Engineer: A lone cysteine sits in the site of interest on our target, a hemerythrin-like metal-binding protein from Anaeromyxobacter. The target sequence is: MGMEWTARLAVGIDDIDAQHQELFRRVNGLVTAMGERRGREELAEVVAFLRAYVDVHFAAEARLMARSRYPGRAFHAAEHAHFRAQVEELAARIAAEGPESHHAVKLAGILCEWLRQHVLLTDRQLADHVRAEDLLDDGWRGGGEG

The starting design is a 67-residue minibinder with two helices: QFNFDFDDFEDKSPEEILERLEEALEELKEAEEEPDDEEEELEYFLIEQPVAFAYQLVYAFEQEEQQ

Structure prediction before any mutation:
């Protein structure tokens, strides 16, 4: 039950993978709240967590893109903005309407899009670039450390 | 080749939502064959997990309302 993180979702950067796993853990806390008959209340709290999460997580990725001079920065940031907008819109609808069943489906859709497009495609491209830059920096700057 | 619109439920009753999610899960089971490779298996996983998650949430919301 809930949404299962699997190693096949790993992008290969420890801090980023840990942040992705933390998101799964928080979202799965909603399943526990359902068993305690607090699902509607917890949905609002999970969405509030997502609002804070995107600030921290996307800032960490932005710093990584800057340090590695990632050429795909603009596209990556556009995906961040899209995900942030979806989370803000859902939060606003819950605040206006109270938590309802279609909000739960919308949350699932946001997570689905994030996994399929951002984690497996866009974050992996960033991770591949970072690893390639680390190898080139080591070799190219060989006068320092080899 | 599975398509599911998570945004198509704003005007639906919870009962209609559960019915559609249940149909989607059955469609995913019927479409699931032994995948030829890991990419096909991952695609089903990435759709099935959020759909099943949504079903569980909506079902639980309805049980809370009935109490």
């Amino acid at each position: 039950m809930g949404m299962e993180w699997t190693a096949r979702l790993a992008v290969g950067i420890d801090d980023i993978d840990a942040q992705h796993q933390e998101l799964f853990r928080r979202v799965n806390g909603l399943v526990t709240a359902m068993g305690e008959r607090r699902g509607r209340e917890e949905l609002a709290e999970v969405v509030a967590f997502l609002r804070a999460y995107v600030d921290v997580h996307f800032a960490a990725e932005a710093r990584l893109m800057a340090r590695s001079r990632y050429p795909g920065r603009a596209f990556h940031a556009a995906e961040h903005a899209h995900f942030r907008a979806q989370v803000e819109e859902l939060a606003a609808r819950i605040a206006a309407e109270g938590p309802e069943s279609h909000h739960a489906v919308k949350l699932a859709g946001i997570l689905c899009e994030w996994l399929r497009q951002h984690v497996l495609l866009t974050d992996r491209q960033l991770a591949d670039h970072v690893r390639a830059e680390d190898l080139l920096d080591d070799g190219w700057r060989g006068g320092g450390e080899g | 080749q599975f398509n599911f619109d998570f945004d198509d439920f704003e005007d639906k009753s919870p009962e209609e939502i559960l019915e559609r999610l249940e149909e989607a899960l059955e469609e995913l089971k019927e479409a699931e064959e032994e995948p030829d490779d890991e990419e096909e298996e991952l695609e089903y996983f990435l759709i099935e997990q959020p759909v099943a998650f949504a079903y569980q949430l909506v079902y639980a919301f309805e049980q809370e309302e009935q109490q």

Analyst: All structures and binding effects here are computed, and none has been tested experimentally.

Engineer: The first round makes F45H and E64M in the binder's second helix. Phe45 rests on target Thr6, while Glu64 touches target Arg37 and hydrogen-bonds to the backbone of Arg38 and Gly39. True or false: this variant and the start bind about equally?

Analyst: True, about equally in the prediction, so the start remains the running best. His45 only grazes Thr6, and Met64 lies against target Gly39 and Arg40. New packing may offset the lost hydrogen bonds.

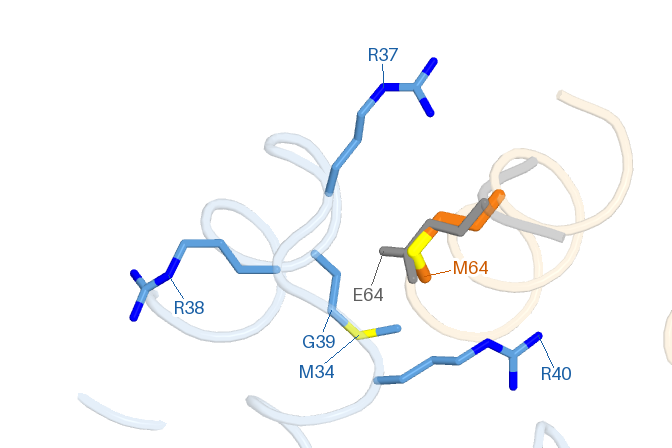
E64M with target Met34 and Arg37 to Arg40, showing the old side chain gray, the new one orange and target residues blue. Throughout, dashed lines are the polar contacts of just the one model drawn; some don't hold up in repeat predictions, and the text doesn't count them.

Engineer: Next come E41D and A54D. Glu41 brushes target Arg8, and Ala54 sits against target Val105. Hypothetically, would these make binding worse or better?

Analyst: Far worse, as modelled. The binder adopts a different pose, and neither aspartate holds a steady contact. A charge beside the nonpolar Val105 is a plausible cause.

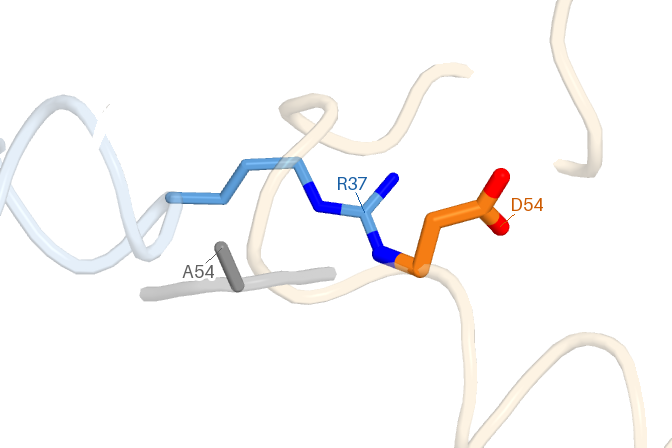
Overlay of A54D with target Arg37.

Engineer: Tell me whether A54P and E65D leave binding better or worse. They replace that same alanine and a glutamate salt-bridged to target Arg40.

Analyst: Far worse, by prediction. The pose changes again, with neither new residue engaged. Proline may distort the helix, and aspartate has less reach than glutamate.

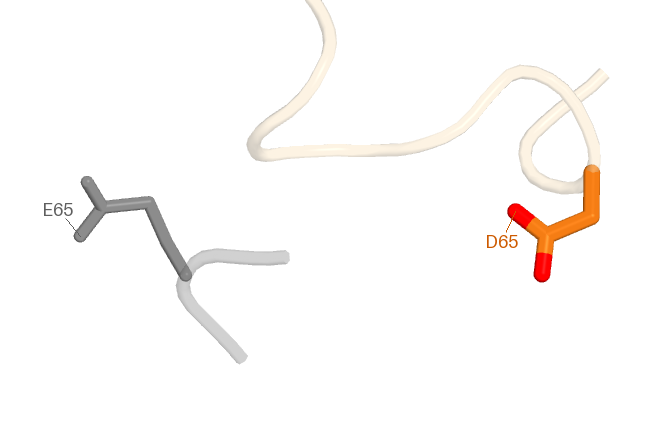
Overlay of E65D, with no target residue drawn.

Engineer: Binder Leu46 touches target Leu9, Leu115, Arg116 and Leu120, while Phe61 sits among target Gly39, Arg40, Leu43, Glu100 and Ser101. Does L46I with F61M lose or gain affinity?

Analyst: It gains predicted affinity and becomes the running best, so both substitutions carry forward. Ile46 keeps those neighbors except Leu9, and Met61 keeps them all. Flexible methionine may fit more easily than a rigid ring, though either substitution could be responsible.

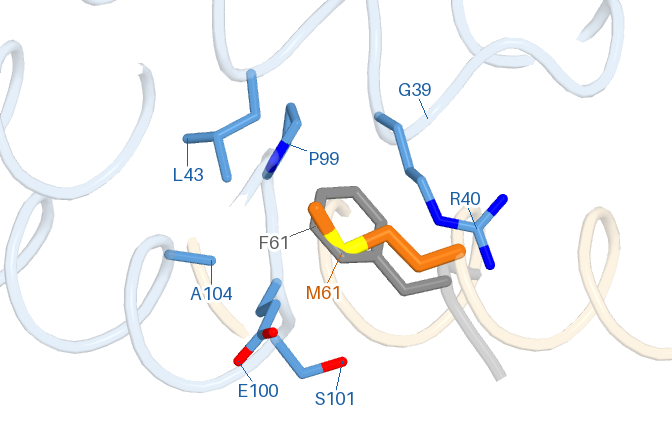
F61M with target Gly39, Arg40, Leu43, Glu100 and Ser101.

Engineer: Now take D7N and L42S. Asp7 has only a glancing contact with target Lys106, and Leu42 rests on target Arg8 and Leu120. Is this variant predicted to be the better binder?

Analyst: No, predicted far worse. Asn7 hydrogen-bonds to Lys106, but Ser42 hardly reaches Arg8, and binder Glu41 loses its salt bridge to that arginine. Losing leucine's nonpolar bulk probably outweighs the new bond.

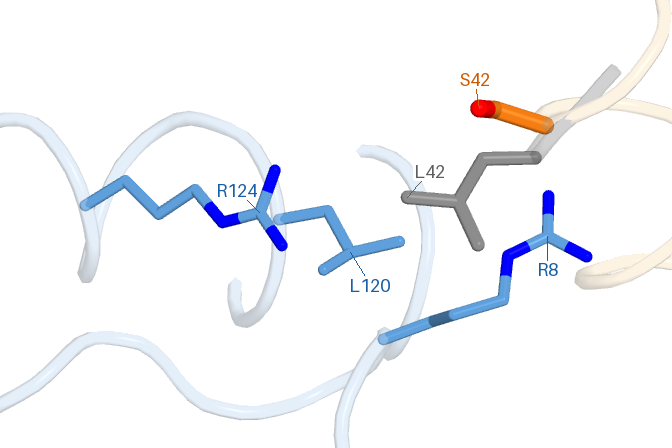
L42S with target Arg8, Leu120 and Arg124.

Engineer: F9Q changes a loop residue lying on target Val105, and M61F restores the ring where methionine meets target Leu43 and its neighbors. Explain whether the variant gains or loses affinity.

Analyst: It loses a great deal of predicted affinity. Gln9 still touches Val105, and Phe61 adds target Pro99, so their contacts alone don't explain it. A polar amide may cover valine poorly, or the ring may shift the helix, since binder Phe53 leaves target Gly2 and Met3.

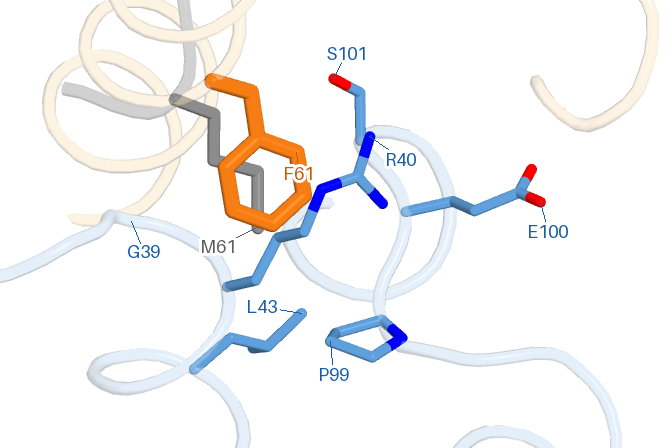
M61F with target Arg40, Leu43 and Pro99 to Ser101.

Engineer: I46Y and M61E replace the isoleucine against target Leu115, Arg116 and Leu120, and that same methionine. True or false: this variant and the running best bind about equally?

Analyst: False; it is predicted to bind far worse. It has no reliable placement, so no new contacts can be read. Tyrosine may crowd the leucines, and glutamate may be repelled by target Glu100.

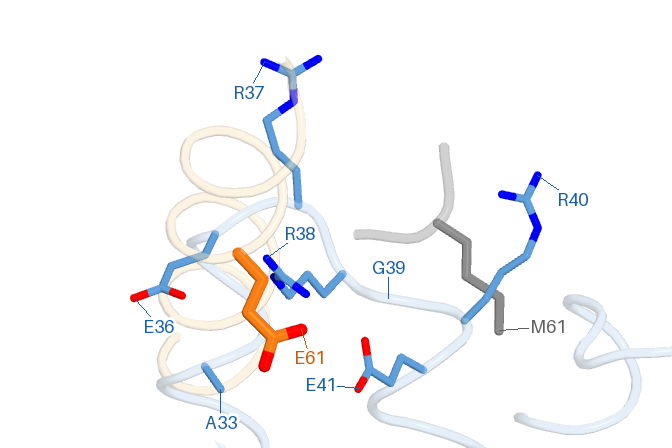
Overlay of M61E with target Ala33 and Glu36 to Glu41.

Engineer: Binder Gln49 touches target Met3 and hydrogen-bonds to the backbone of Glu4. Binder Glu64 now bonds to the backbone of target Gly39 and Arg40, and salt-bridges that arginine. Would Q49F with E64V make binding worse or better?

Analyst: Far worse, as computed. Phe49 meets target Met3, Phe24 and Val27, while Val64 touches only target Arg38. Neither side chain can hydrogen-bond, and here the packing apparently fails to compensate.

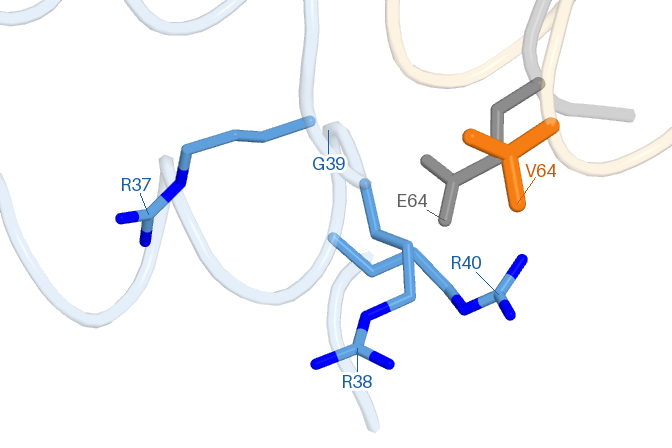
E64V with target Arg37 to Arg40.

Engineer: Pro14, in the binder's first helix, skims target Ser101, and Phe53 spans target Gly2, Met3, Val27, Val31 and Val46. Tell me whether P14S with F53L leaves binding better or worse.

Analyst: Better, by prediction, and both join the running best. Ser14 hydrogen-bonds to Ser101, while Leu53 keeps Met3 and Val27, and binder Gln56 picks up Val31. The gain could come from the new hydroxyl, an easier fit for leucine, or both.

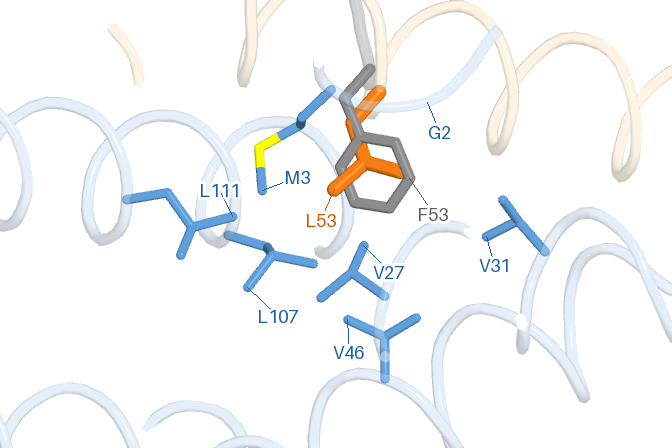
F53L with target Gly2, Met3, Val27, Val31 and Val46.

Engineer: L42R and A60P replace the leucine on target Arg8 and Leu120 and an alanine beside target Glu36. Could you tell me whether this loses or gains affinity?

Analyst: It loses heavily in the prediction, with no dependable pose. Arginine would bring like charges together at Arg8, and proline would remove a helical hydrogen bond. Either might be enough.

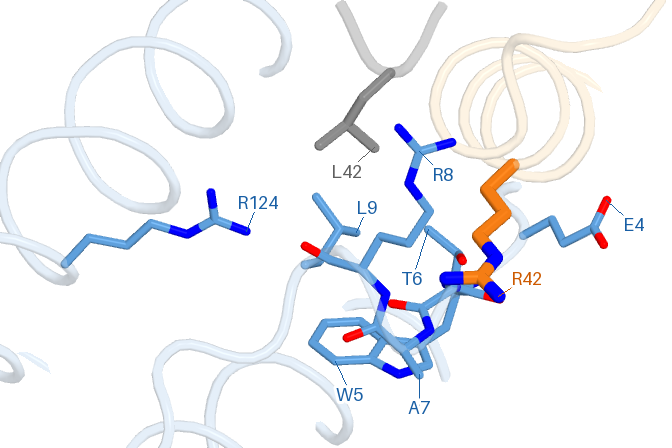
Overlay of L42R with target Glu4 to Leu9 and Arg124.

Engineer: Binder Gln56 touches target Val31 and bonds to the backbone of Gly2, while Leu57 meets target Glu42, Leu43 and Ala104. Is Q56E with L57M predicted to be the better binder?

Analyst: No, predicted worse. Glu56 adds a backbone hydrogen bond to target Met1, and Met57 meets target Val31, Met34, Ala104 and Leu107. These contacts don't explain the decline, though partly burying a charge may be costly.

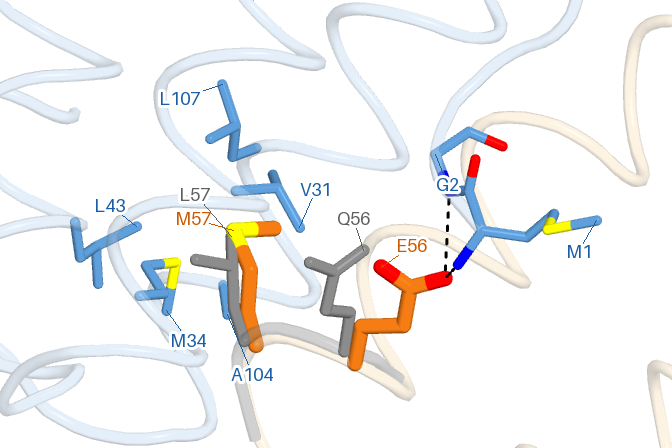
L57M and Q56E with target Met1, Gly2, Val31, Met34 and Ala104.

Engineer: E41K and Q49F replace the salt-bridge partner of target Arg8 and the glutamine bonded to target Glu4. Explain whether affinity rises or falls.

Analyst: Predicted affinity falls. Lys41 finds no lasting partner, and Phe49 lies on target Met3 and Phe24 without the backbone bond. Both Q49F variants fare poorly, which suggests the amide matters, although the charge reversal may contribute here.

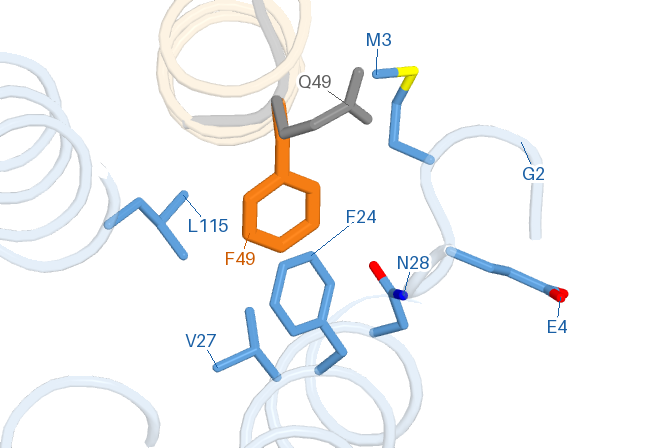
Q49F with target Met3, Glu4, Phe24 and Val27.

Engineer: Consider A54S and Q56R. Ala54 now lightly touches target Ala104, Val105 and Ala108, and Gln56 still contacts target Gly2 and Val31. True or false: binding stays about equal?

Analyst: False; modelled binding is far worse, and the placement is uncertain. Even a hydroxyl may be unwelcome against that nonpolar patch, or arginine may be too long for its spot.

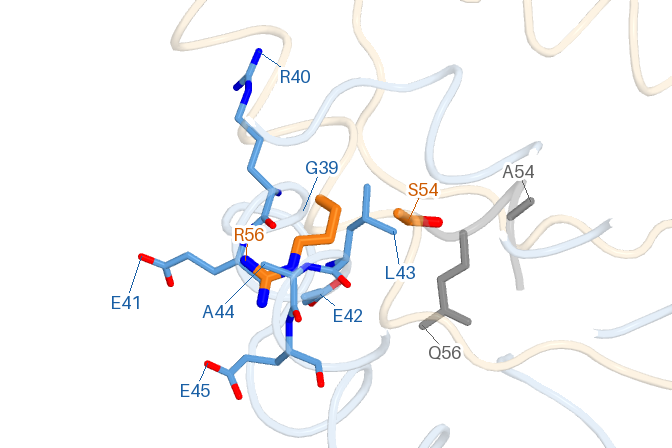
Overlay of Q56R and A54S with target Gly39 to Glu45.

Engineer: Binder Ile46 now rests on target Leu9, Leu115 and Leu120, and Ala60 on target Glu36. Hypothetically, would I46M with A60L make binding worse or better?

Analyst: Worse, as predicted. Met46 touches the same leucines, and Leu60 meets target Met34 instead of Glu36. The contacts give no clear reason, though immobilizing methionine may cost more than immobilizing isoleucine.

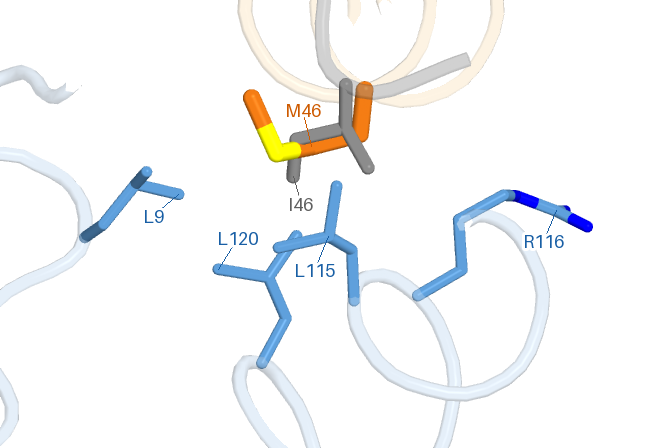
I46M with target Leu9, Leu115, Arg116 and Leu120.

Engineer: Binder Phe4 now leans on target Val105, and Glu65 pairs with target Arg40. Tell me whether F4Q with E65L leaves binding better or worse.

Analyst: Far worse, as computed. Gln4 disengages, Leu65 touches Arg40 without a salt bridge, and binder Phe6 leaves the target's cysteine, Cys112. The loss probably reflects a looser loop, the missing charge pair, or both.

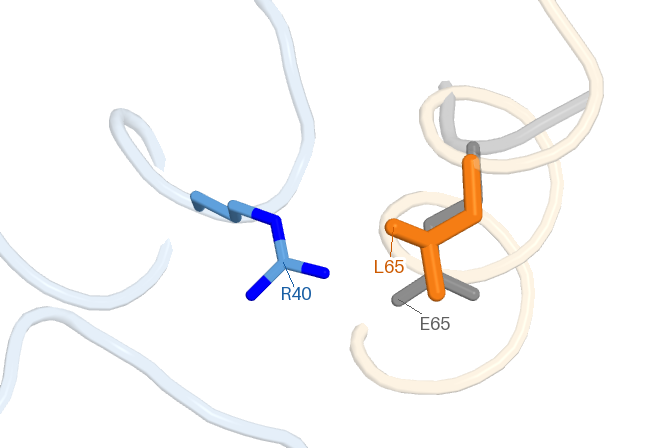
E65L with target Arg40.

Engineer: Binder Leu42 contacts target Arg8 and Leu120, and Ile47 contacts target Cys112 and Arg116. Does L42W with I47V lose or gain affinity relative to the running best?

Analyst: It loses predicted affinity. Trp42 adds target Leu9, but Val47 keeps only Cys112, and binder Glu38 loses its backbone hydrogen bond to Arg8. The large ring may displace this end of the helix, while valine may be too short.

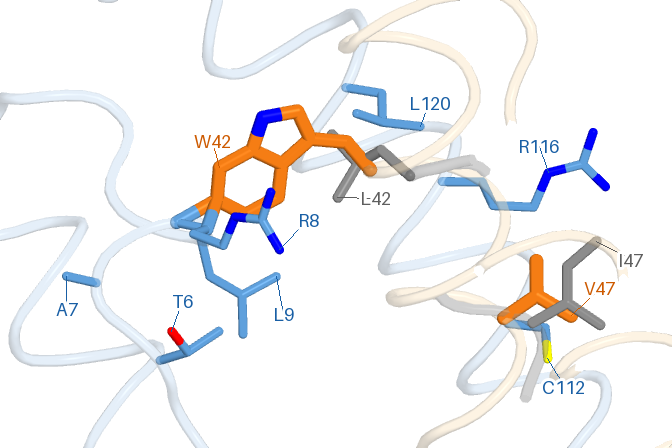
L42W and I47V with target Arg8, Leu9, Cys112, Arg116 and Leu120.

Engineer: Q49H and E64I replace the residues bonded to the target backbone at Glu4 and at Gly39 and Arg40. Is this variant predicted to be the better binder?

Analyst: No, predicted far worse. His49 bonds to the backbone of target Gly2 instead, and Ile64 rests on target Arg37 and Arg38 without polar bonds. Since the earlier Met64 variant holds level, lost bonds may be only part of it. Isoleucine and valine both miss Arg40, and their branching suits helices less well.

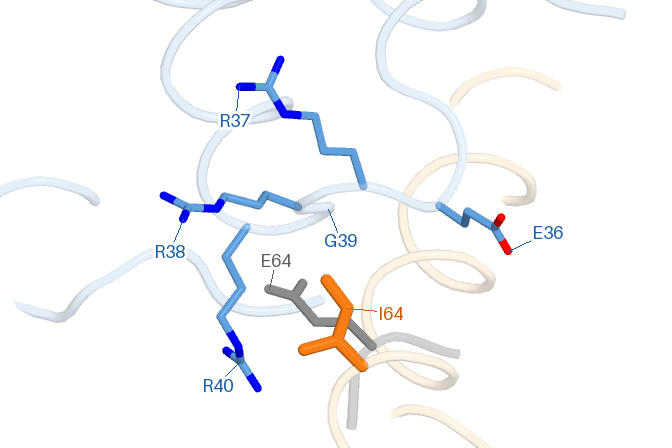
E64I with target Glu36 to Arg40.

Engineer: A54N and V58L change the alanine near target Ala104, Val105 and Ala108, and a valine on target Ser101. Explain whether this gains or loses affinity.

Analyst: It loses a great deal of predicted affinity, and no trustworthy pose emerges. Both side chains grow, possibly holding the helix off the target.

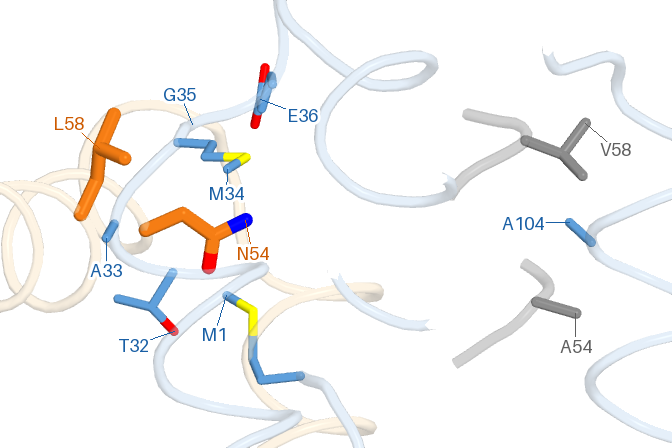
Overlay of A54N and V58L with target Met1, Thr32 to Glu36 and Ala104.

Engineer: Which design is best overall?

Analyst: The one carrying P14S, L46I, F53L and F61M, predicted to bind far better than the start, with a confidently modelled interface: QFNFDFDDFEDKSSEEILERLEEALEELKEAEEEPDDEEEELEYFIIEQPVALAYQLVYAMEQEEQQ

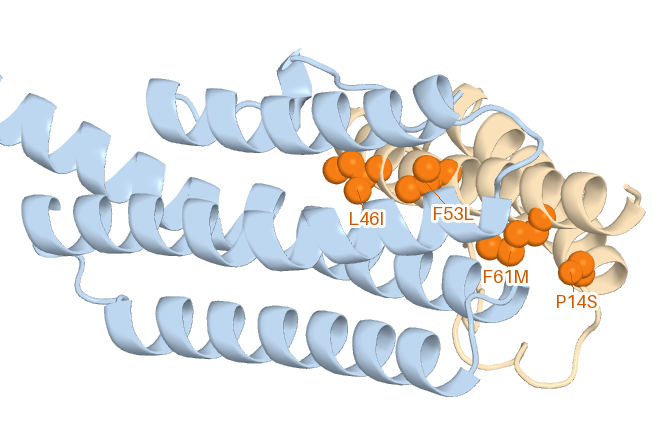
The final complex, with the target pale blue, the binder pale orange and side chains that differ from the start as orange spheres.

Engineer: What does this target want from a binder?

Analyst: The predictions favor a helix with a nonpolar face and polar anchors, though paired substitutions make each positional preference an inference. Binder Leu42 and Ile46 cover the patch around target Leu120, and Ile47 and Pro50 meet target Cys112. Binder Leu53 sits on target Met3 and Val27, and Leu57 and Met61 reach target Leu43. Medium-sized nonpolar side chains seem to suit this face. Alongside it, the binder's aromatic Phe4, Phe6 and Phe9 cover target Val105.

The favored anchors are acidic Glu41 facing target Arg8, and acidic Glu64 and Glu65 facing target Arg40. The binder's Gln49 and Gln56 amides bond to the target's N-terminal backbone, and Ser14 bonds to target Ser101.

The predictions also favor keeping binder Ala54, since every variant replacing it fares far worse. They argue against new prolines in the second helix, serine or arginine at binder position 42, valine or isoleucine at 64, and extra bulk at 42, 46 or 49, even where a larger side chain reaches new neighbors.